The target is the Exodeoxyribonuclease 7 small subunit from Spiroplasma, which may be shown here as a single domain: MNKKNFNDLLNEIKNISEKLNDSNTSMEESIELFKKGTELIKEAKDQLTNLEGEVKKVLENNEFINF
The starting binder is a nanobody, numbered, like the target, sequentially from its first residue: QVQLVESGGGLVQAGGSLRLSCAASGRTSSIPDMGWFRQAQGKEREFVATISVIGSTTYYTNSVKGRFTISRDDATNTVYLQMNSLKPEDTAIYYCAAKVRVSSGYVDDVDEYDYWGQGTQVTVSS

Structure prediction before any mutation:
């Protein structure tokens, strides 16, 4: 299974932003690009939230480490 | 609503090349990610390649990397699959597919693609 990684999502968001700044982009196309960009940002945020949860799980399992 | 029509399939000798085309028609409120899948006789449909709607991100299954190239022409709303160095194991029906929703990040999941063409046969003889 090949999943878009975080960097892939950021690159797509960047490319959408560049297209939104293109003077030839219609209002209707701009609305659809913005919707797509919002969905990609949500996916990227979900990937960060999932990573944060995995780090917490690892830290909770390492209770034997003393300083 | 999107309609996808593949073309460019045929019979070719091993080591040869083919270019598949997928013409997209109809109006959509969302810009799709476009992909190619293939199904050999007696096997499940498998992922080949996908390209993002703005043409900057491509993904390939490992067995075709370096041999196949996916591209998009926005002016004609057409997606291409350039297939070089063809092998007999590339023989299959090739399907064009479109993914209009961002429900997960899996580019190779058949269930993520909402629209499908009817397919074009590619046969590679040894």
């Amino acid at each position: 299974m090949n999943k878009k990684n975080f960097n892939d999502l950021l690159n797509e968001i960047k490319n959408i932003s560049e297209k939104l700044n293109d003077s030839n982009t219609s209002m209707e196309e701009s609305i659809e690009l913005f919707k797509k960009g919002t969905e990609l940002i949500k996916e990227a945020k979900d990937q960060l939230t999932n990573l944060e949860g995995e780090v917490k799980k690892v830290l909770e399992n390492n209770e034997f480490i003393n300083f | 609503q999107v309609q996808l029509v593949e073309s460019g399939g045929g019979l070719v000798q091993a080591g040869g090349s083919l270019r598949l085309s997928c013409a997209a028609s109809g109006r959509t409120s969302s810009i799709p990610d476009m992909g190619w899948f293939r199904q050999a006789q007696g096997k499940e449909r498998e992922f080949v390649a996908t390209i993002s709607v703005i043409g900057s991100t491509t993904y390939y299954t490992n067995s075709v990397k370096g041999r196949f190239t996916i591209s998009r022409d926005d002016a004609t709303n057409t997606v291409y699959l350039q297939m070089n160095s063809l092998k007999p194991e590339d023989t299959a029906i090739y399907y064009c597919a479109a993914k209009v929703r961002v429900s997960s990040g899996y580019v190779d999941d058949v269930d993520e693609y909402d629209y499908w063409g009817q397919g074009t046969q590619v046969t590679v003889s040894s």
Nothing here was measured at the bench: every structure, contact and effect on binding is a computed prediction.

How would S52K+S56Q+Y106E change the binder's engagement with the target? It is predicted to weaken engagement. The first two edits sit in CDR2, the binder's second loop: S52K replaces a small polar side chain with a long positive one, and S56Q lengthens a neutral polar one. In CDR3, the third loop, Y106E trades an aromatic ring for a negative charge. Neither the parent sequence nor the variant has a trustworthy modelled placement on the target, so contacts can't say which edit does the harm. The parent sequence stays as it was.

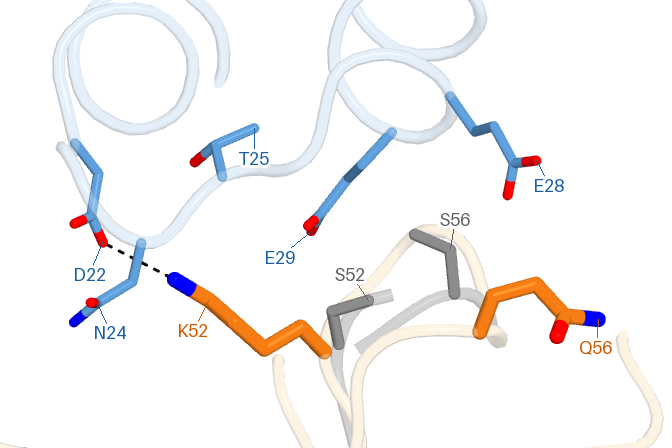
Close-up of S52K and S56Q, with the old side chains gray, the new ones orange and target residues D22, N24, T25, E28 and E29 blue; the old binder is laid onto the new pose. Here and below, any dashes link polar atoms that lie close in one sampled model; only those that persist from model to model count as bonds in the text.

Would you expect S52A+V102T+G105V to help this binder engage the target? No, predicted engagement seems unaffected. In CDR2, S52A removes a hydroxyl. In CDR3, V102T swaps a nonpolar side chain for a polar one of similar size, and G105V adds a branched side chain where there was none. The placement is unreliable before and after, so we can't tell whether the three edits are each harmless or offset one another. None is carried forward.

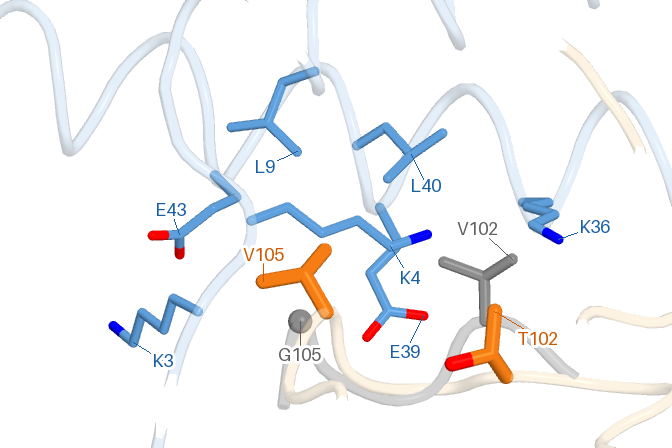
Close-up of V102T and G105V, with target residues K3, K4, L9, K36, E39, L40 and E43; the old binder is laid onto the new pose.

Does S56Q+Y59N+D108T sacrifice binding strength? Yes, predicted strength is sacrificed. S56Q and Y59N are in CDR2, D108T in CDR3. Y59N gives up an aromatic ring for a small polar group, and D108T gives up a negative charge. Either loss could plausibly matter, but this is an inference from chemistry alone, because no dependable contacts are modelled for either sequence. The parent sequence is kept.

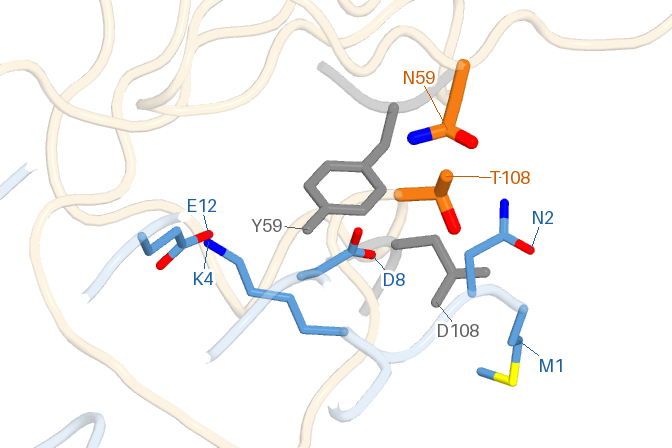
Close-up of Y59N and D108T, with target residues M1, N2, K4, D8 and E12.

Is I54T+Y59G+D108Y expected to be affinity-enhancing or affinity-reducing? It is expected to be reducing. In CDR2, I54T makes a nonpolar side chain polar, and Y59G strips the tyrosine down to bare backbone. In CDR3, D108Y replaces a compact negative side chain with a bulky aromatic one. As in the previous trial, the ring at position 59 and the charge at 108 disappear together, so their effects can't be separated, and the uncertain placement offers no help. The parent sequence stands.

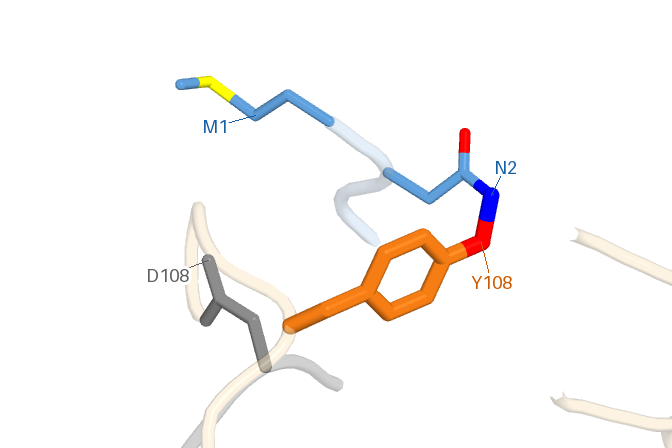
Close-up of D108Y, with target residues M1 and N2.

Tell me whether the I31D+S52D+I54M variant gains or loses affinity for the target. Neither; predicted affinity is unchanged. I31D, in CDR1 (the first loop), puts a negative charge in place of a nonpolar side chain, and S52D adds another in CDR2. I54M, also in CDR2, keeps a nonpolar side chain but a more flexible one. With no settled pose on either side, the contacts don't explain why two new charges cost nothing. These edits are dropped.

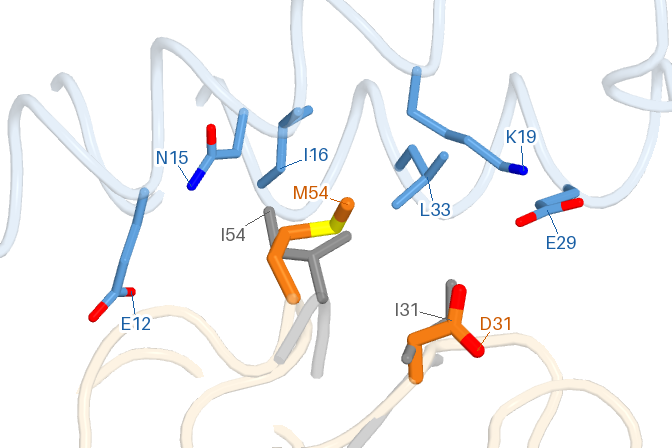
Close-up of I31D and I54M, with target residues E12, N15, I16, K19, E29 and L33.

How would S56R+Y106F change the binder's engagement with the target? It is predicted to leave engagement unchanged. S56R places a long positive side chain in CDR2, while Y106F in CDR3 removes only the tyrosine's hydroxyl. Because the ring at 106 survives, one may infer that the hydroxyl matters little, though an effect of S56R could be hiding the cost. The modelled placement is too uncertain to check. The parent sequence continues.

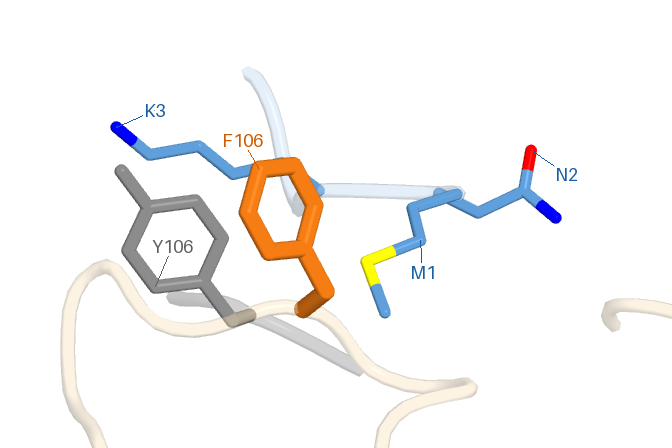
Close-up of Y106F, with target residues M1, N2 and K3.

Would you expect G105D+D108K to help this binder engage the target? No, it should hinder engagement, by prediction. Both edits lie in CDR3. G105D adds a negative side chain to a bare glycine, and D108K reverses the charge at 108 from negative to positive. This is the third trial to remove D108 and the third to lose predicted strength, but each time other edits came along. No reliable contacts are available to divide the blame, and neither edit is kept.

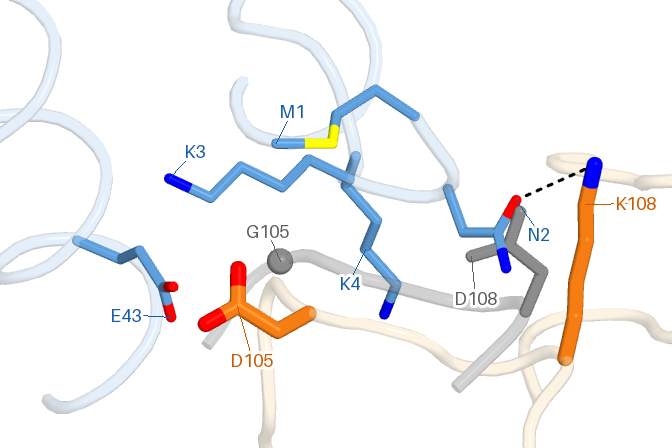
Close-up of G105D and D108K, with target residues M1, N2, K3, K4 and E43.

Does S52A+T57I sacrifice binding strength? No, predicted strength is preserved. Both positions are in CDR2. S52A again removes a hydroxyl, and T57I turns a polar side chain into a larger nonpolar one. S52A has now appeared in two trials without a visible penalty, which hints that the binder tolerates it. The pose remains unsettled, so that is as far as the inference goes. The parent sequence is unchanged.

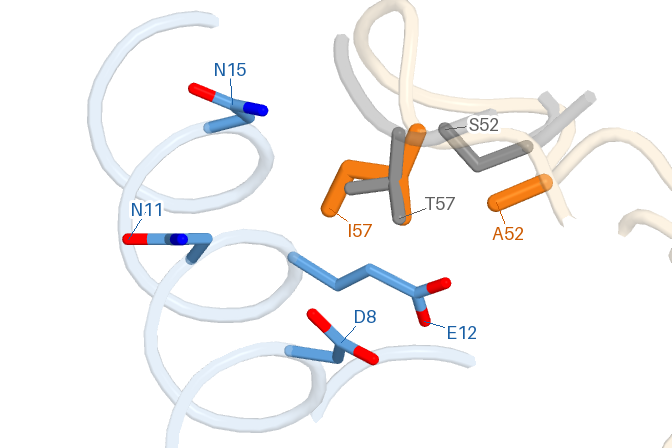
Close-up of S52A and T57I, with target residues D8, N11, E12 and N15.

Is T57N+S103R+V107I expected to be affinity-enhancing or affinity-reducing? It is expected to be neither. In CDR2, T57N exchanges one polar side chain for another. In CDR3, S103R introduces a long positive side chain, and V107I enlarges a nonpolar one while keeping its branched shape. None of these is a drastic loss of character except perhaps S103R, and no firm contact shows what the new arginine does. The edits aren't carried forward.

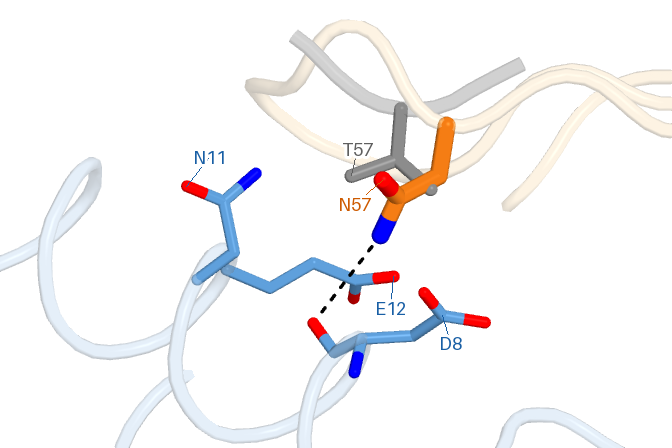
Close-up of T57N, with target residues D8, N11 and E12.

Tell me whether the S29R+S52Y variant gains or loses affinity for the target. It loses affinity, by prediction. S29R puts a long positive side chain in CDR1, and S52Y puts a bulky aromatic one in CDR2. At position 52, the small replacement alanine was tolerated in both of its trials, so crowding by tyrosine is a possible cause. S29R could equally be responsible, and the unreliable placement can't decide. The parent sequence is retained.

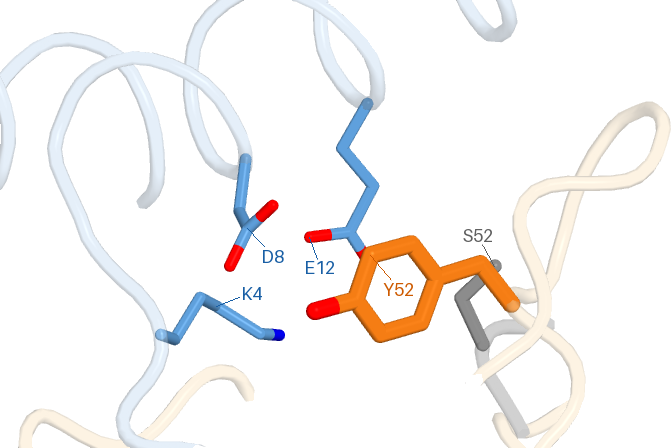
Close-up of S52Y, with target residues K4, D8 and E12.

How would D33L+S104R change the binder's engagement with the target? It is predicted to weaken engagement. D33L, in CDR1, replaces a negative side chain with a nonpolar one. S104R, in CDR3, replaces a small polar side chain with a long positive one. Both edits shift the binder's charge in the positive direction, which may be unhelpful here, but no trusted contact confirms it and the two are not tested apart. Both are dropped.

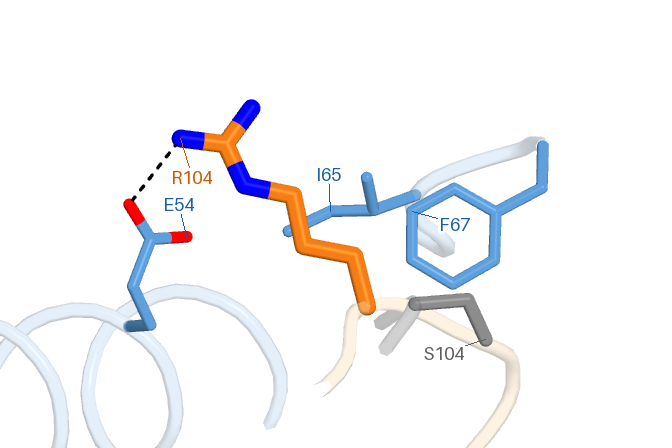
Close-up of S104R, with target residues E54, I65 and F67; the old binder is laid onto the new pose.

Would you expect S30A+I54F+Y106E to help this binder engage the target? No, predicted engagement seems unaffected. S30A trims a hydroxyl in CDR1, I54F puts an aromatic ring in place of a nonpolar side chain in CDR2, and Y106E brings a negative charge into CDR3. Y106E also appeared in the first trial, which lost strength, so its effect seems to depend on its companions. Nothing in the uncertain pose explains the difference. The parent sequence stays.

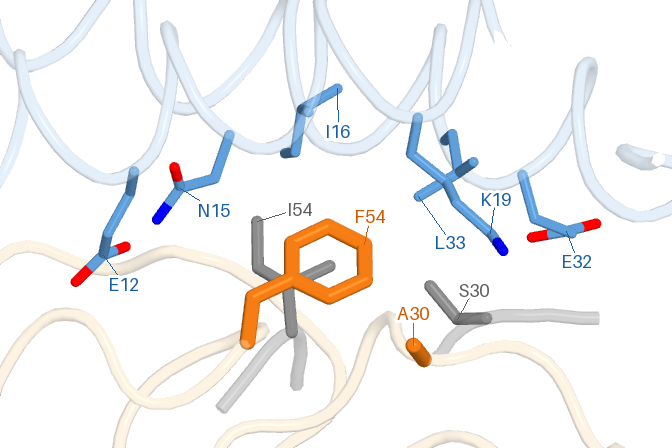
Close-up of S30A and I54F, with target residues E12, N15, I16, K19, E32 and L33.

Does S29H+S103R sacrifice binding strength? No, predicted strength improves, and by a large margin. The variant also gains a placement clear enough to read. In CDR1, H29 now lies against target E29, a contact that may reflect histidine's greater size and reach compared with serine. In CDR3, R103 makes no lasting contact with the target. That points towards S29H, but neither edit is tested alone, so the credit stays shared. Both are carried forward in the new parent sequence.

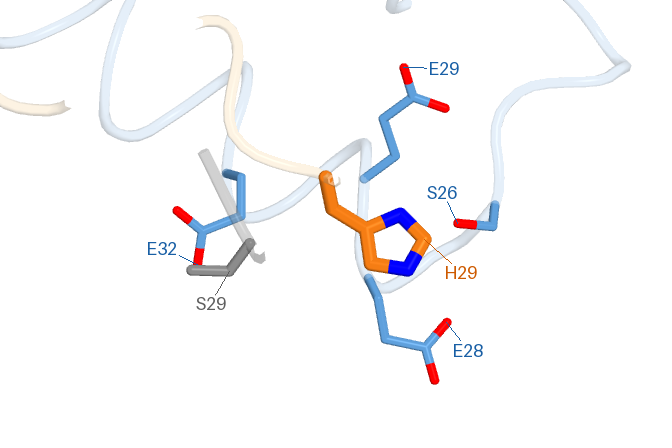
Close-up of S29H, with target residues S26, E28, E29 and E32; the old binder is laid onto the new pose.

Is G55S+Y106D+D108Y expected to be affinity-enhancing or affinity-reducing? It is expected to be strongly reducing. In the parent sequence, the backbone of G55 in CDR2 hydrogen-bonds to target N11. In CDR3, Y106 packs against target M1 and K3, while D108 touches M1 and N2 and hydrogen-bonds to N2's side chain and backbone. The variant has no dependable pose, so none of these contacts can be counted on. Losing the ring at 106 and the charge at 108 together is a likely cause. The parent sequence is kept.

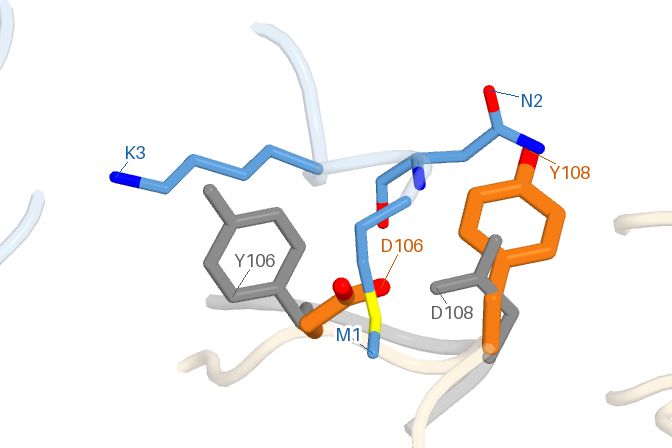
Close-up of Y106D and D108Y, with target residues M1, N2 and K3; the variant is laid onto the earlier design's pose.

Tell me whether the H29L+Y106D+V107L variant gains or loses affinity for the target. It loses a great deal of affinity, by prediction. In the parent sequence, H29 in CDR1 rests on target E29. In CDR3, Y106 packs on M1 and K3, and V107 pairs backbone to backbone with N2 while its side chain packs on N2 and K4. The variant's placement is again unreliable. Y106D, which removes a ring, is common to this trial and the last, but no single edit is isolated. None is adopted.

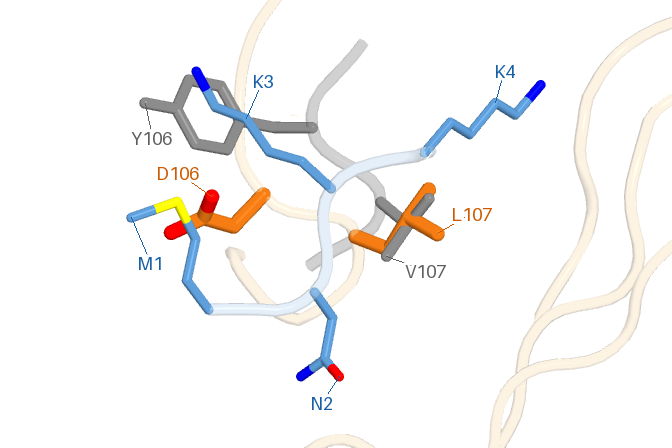
Close-up of Y106D and V107L, with target residues M1, N2, K3 and K4.

How would R27A+H29L+G55S change the binder's engagement with the target? It is predicted to strengthen engagement. In CDR1, R27A gives up a salt bridge with target E32, but L29 packs across E28, E29 and E32, and its backbone hydrogen-bonds to K36. In CDR2, S55 only brushes N11, E12 and N15 and loses the glycine's backbone bond to N11. Contacts from the binder's I31 and I54 also drop away. The broader packing of nonpolar L29 may outweigh these losses, though the edits came together. All three are carried forward.

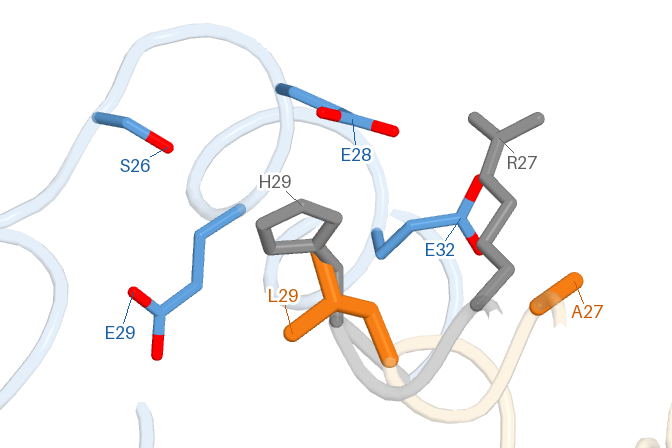
Close-up of R27A and H29L, with target residues S26, E28, E29 and E32.

Would you expect Y106D+V107L+D108Y to help this binder engage the target? No, it should hinder engagement, by prediction. All three edits are in CDR3, and this time the pose can be read. D106 still touches target M1 but loses K3. L107 keeps its backbone pairing with N2 but no longer packs on K4. Y108 packs on N2 but loses M1 and the hydrogen bond to N2's backbone. Nearby, G105 loses backbone bonds to K4 and E43, while V102 gains packing on K36. Aspartate's small size may explain the thinner contact at 106. The parent sequence stays.

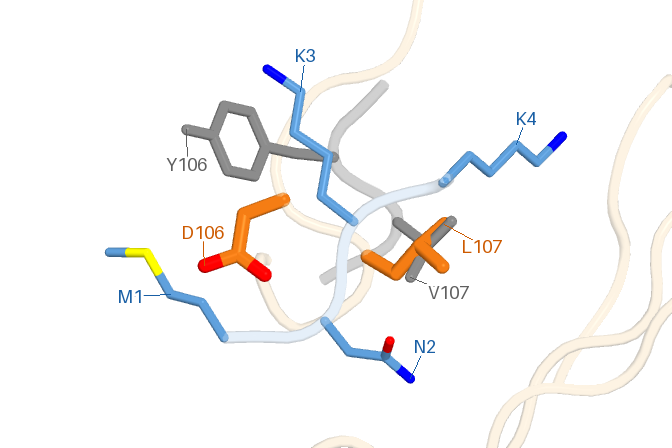
Close-up of Y106D and V107L, with target residues M1, N2, K3 and K4.

Does P32Y+S55T+V107I sacrifice binding strength? No, predicted strength improves. In CDR1, P32 only packed on target K36; Y32 packs on K36 and L40 and hydrogen-bonds to E39 and to K36's backbone. In CDR2, T55 packs properly on N11, E12 and N15, which S55 merely grazed. In CDR3, I107 keeps the contacts V107 had. Elsewhere, I31, V102 and S104 gain contacts, while G105 loses its bond to E43. Tyrosine's combination of ring and hydroxyl may account for much of the gain, but the edits aren't separated. All three are carried forward.

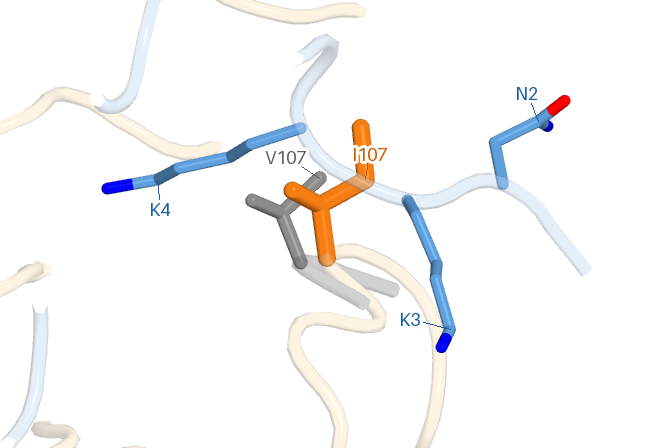
Close-up of V107I, with target residues N2, K3 and K4.

The best design overall is this last variant, predicted to bind far better than the starting binder, with moderate confidence in its modelled interface: QVQLVESGGGLVQAGGSLRLSCAASGATLSIYDMGWFRQAQGKEREFVATISVITSTTYYTNSVKGRFTISRDDATNTVYLQMNSLKPEDTAIYYCAAKVRVRSGYIDDVDEYDYWGQGTQVTVSS

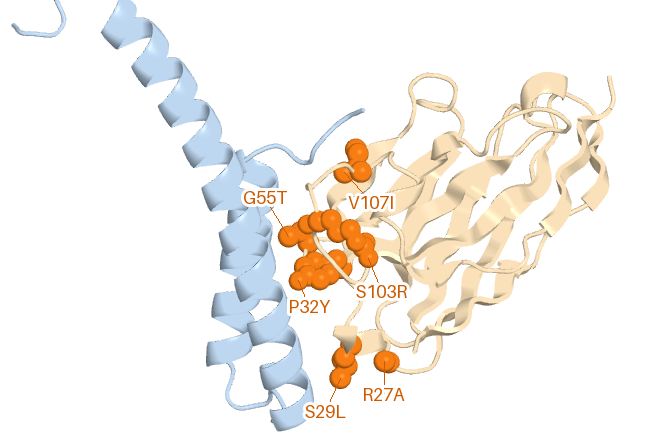
The whole final complex, with the target pale blue, the binder pale orange and the side chains that differ from the start shown as orange spheres.

What does this target want from a binder? The predictions favor gripping two regions: the flexible start of the chain, M1 to K4, and a helical surface rich in glutamate, with lysines among it.

CDR3 holds the start of the chain. Position 106 seems to want an aromatic ring: phenylalanine was tolerated, all three trials with aspartate lost strength, and glutamate gave mixed results. Position 107 favors a branched nonpolar side chain, valine or isoleucine, over leucine. Position 108 favors aspartate, which bonds to N2; every trial that replaced it, with threonine, tyrosine or lysine, came out worse, though always alongside other edits. Nearby, R101 forms a salt bridge with target E39.

CDR1 and CDR2 cover the helices. Leucine at 29 and tyrosine at 32 suit the surface around E28 to L40, and threonine at 55 fills the space beside N11, E12 and N15. Leucine at 29 did fail once, in the company of Y106D and V107L. At 54, a nonpolar side chain looks safest, since methionine and phenylalanine were tolerated and the one trial with threonine was not. Y59 reaches K4 and D8, and both trials that removed it lost strength. D33 pairs with K4, despite sitting near the like-charged E12.

The predictions advise against stripping the ring from 106 or the aspartate from 108, and against a bulky or positive side chain at 52, where S52 bonds to E12 and only small replacements, alanine and aspartate, were tolerated. Because nearly every lesson comes from combined edits, single changes at these positions would be the most useful next test.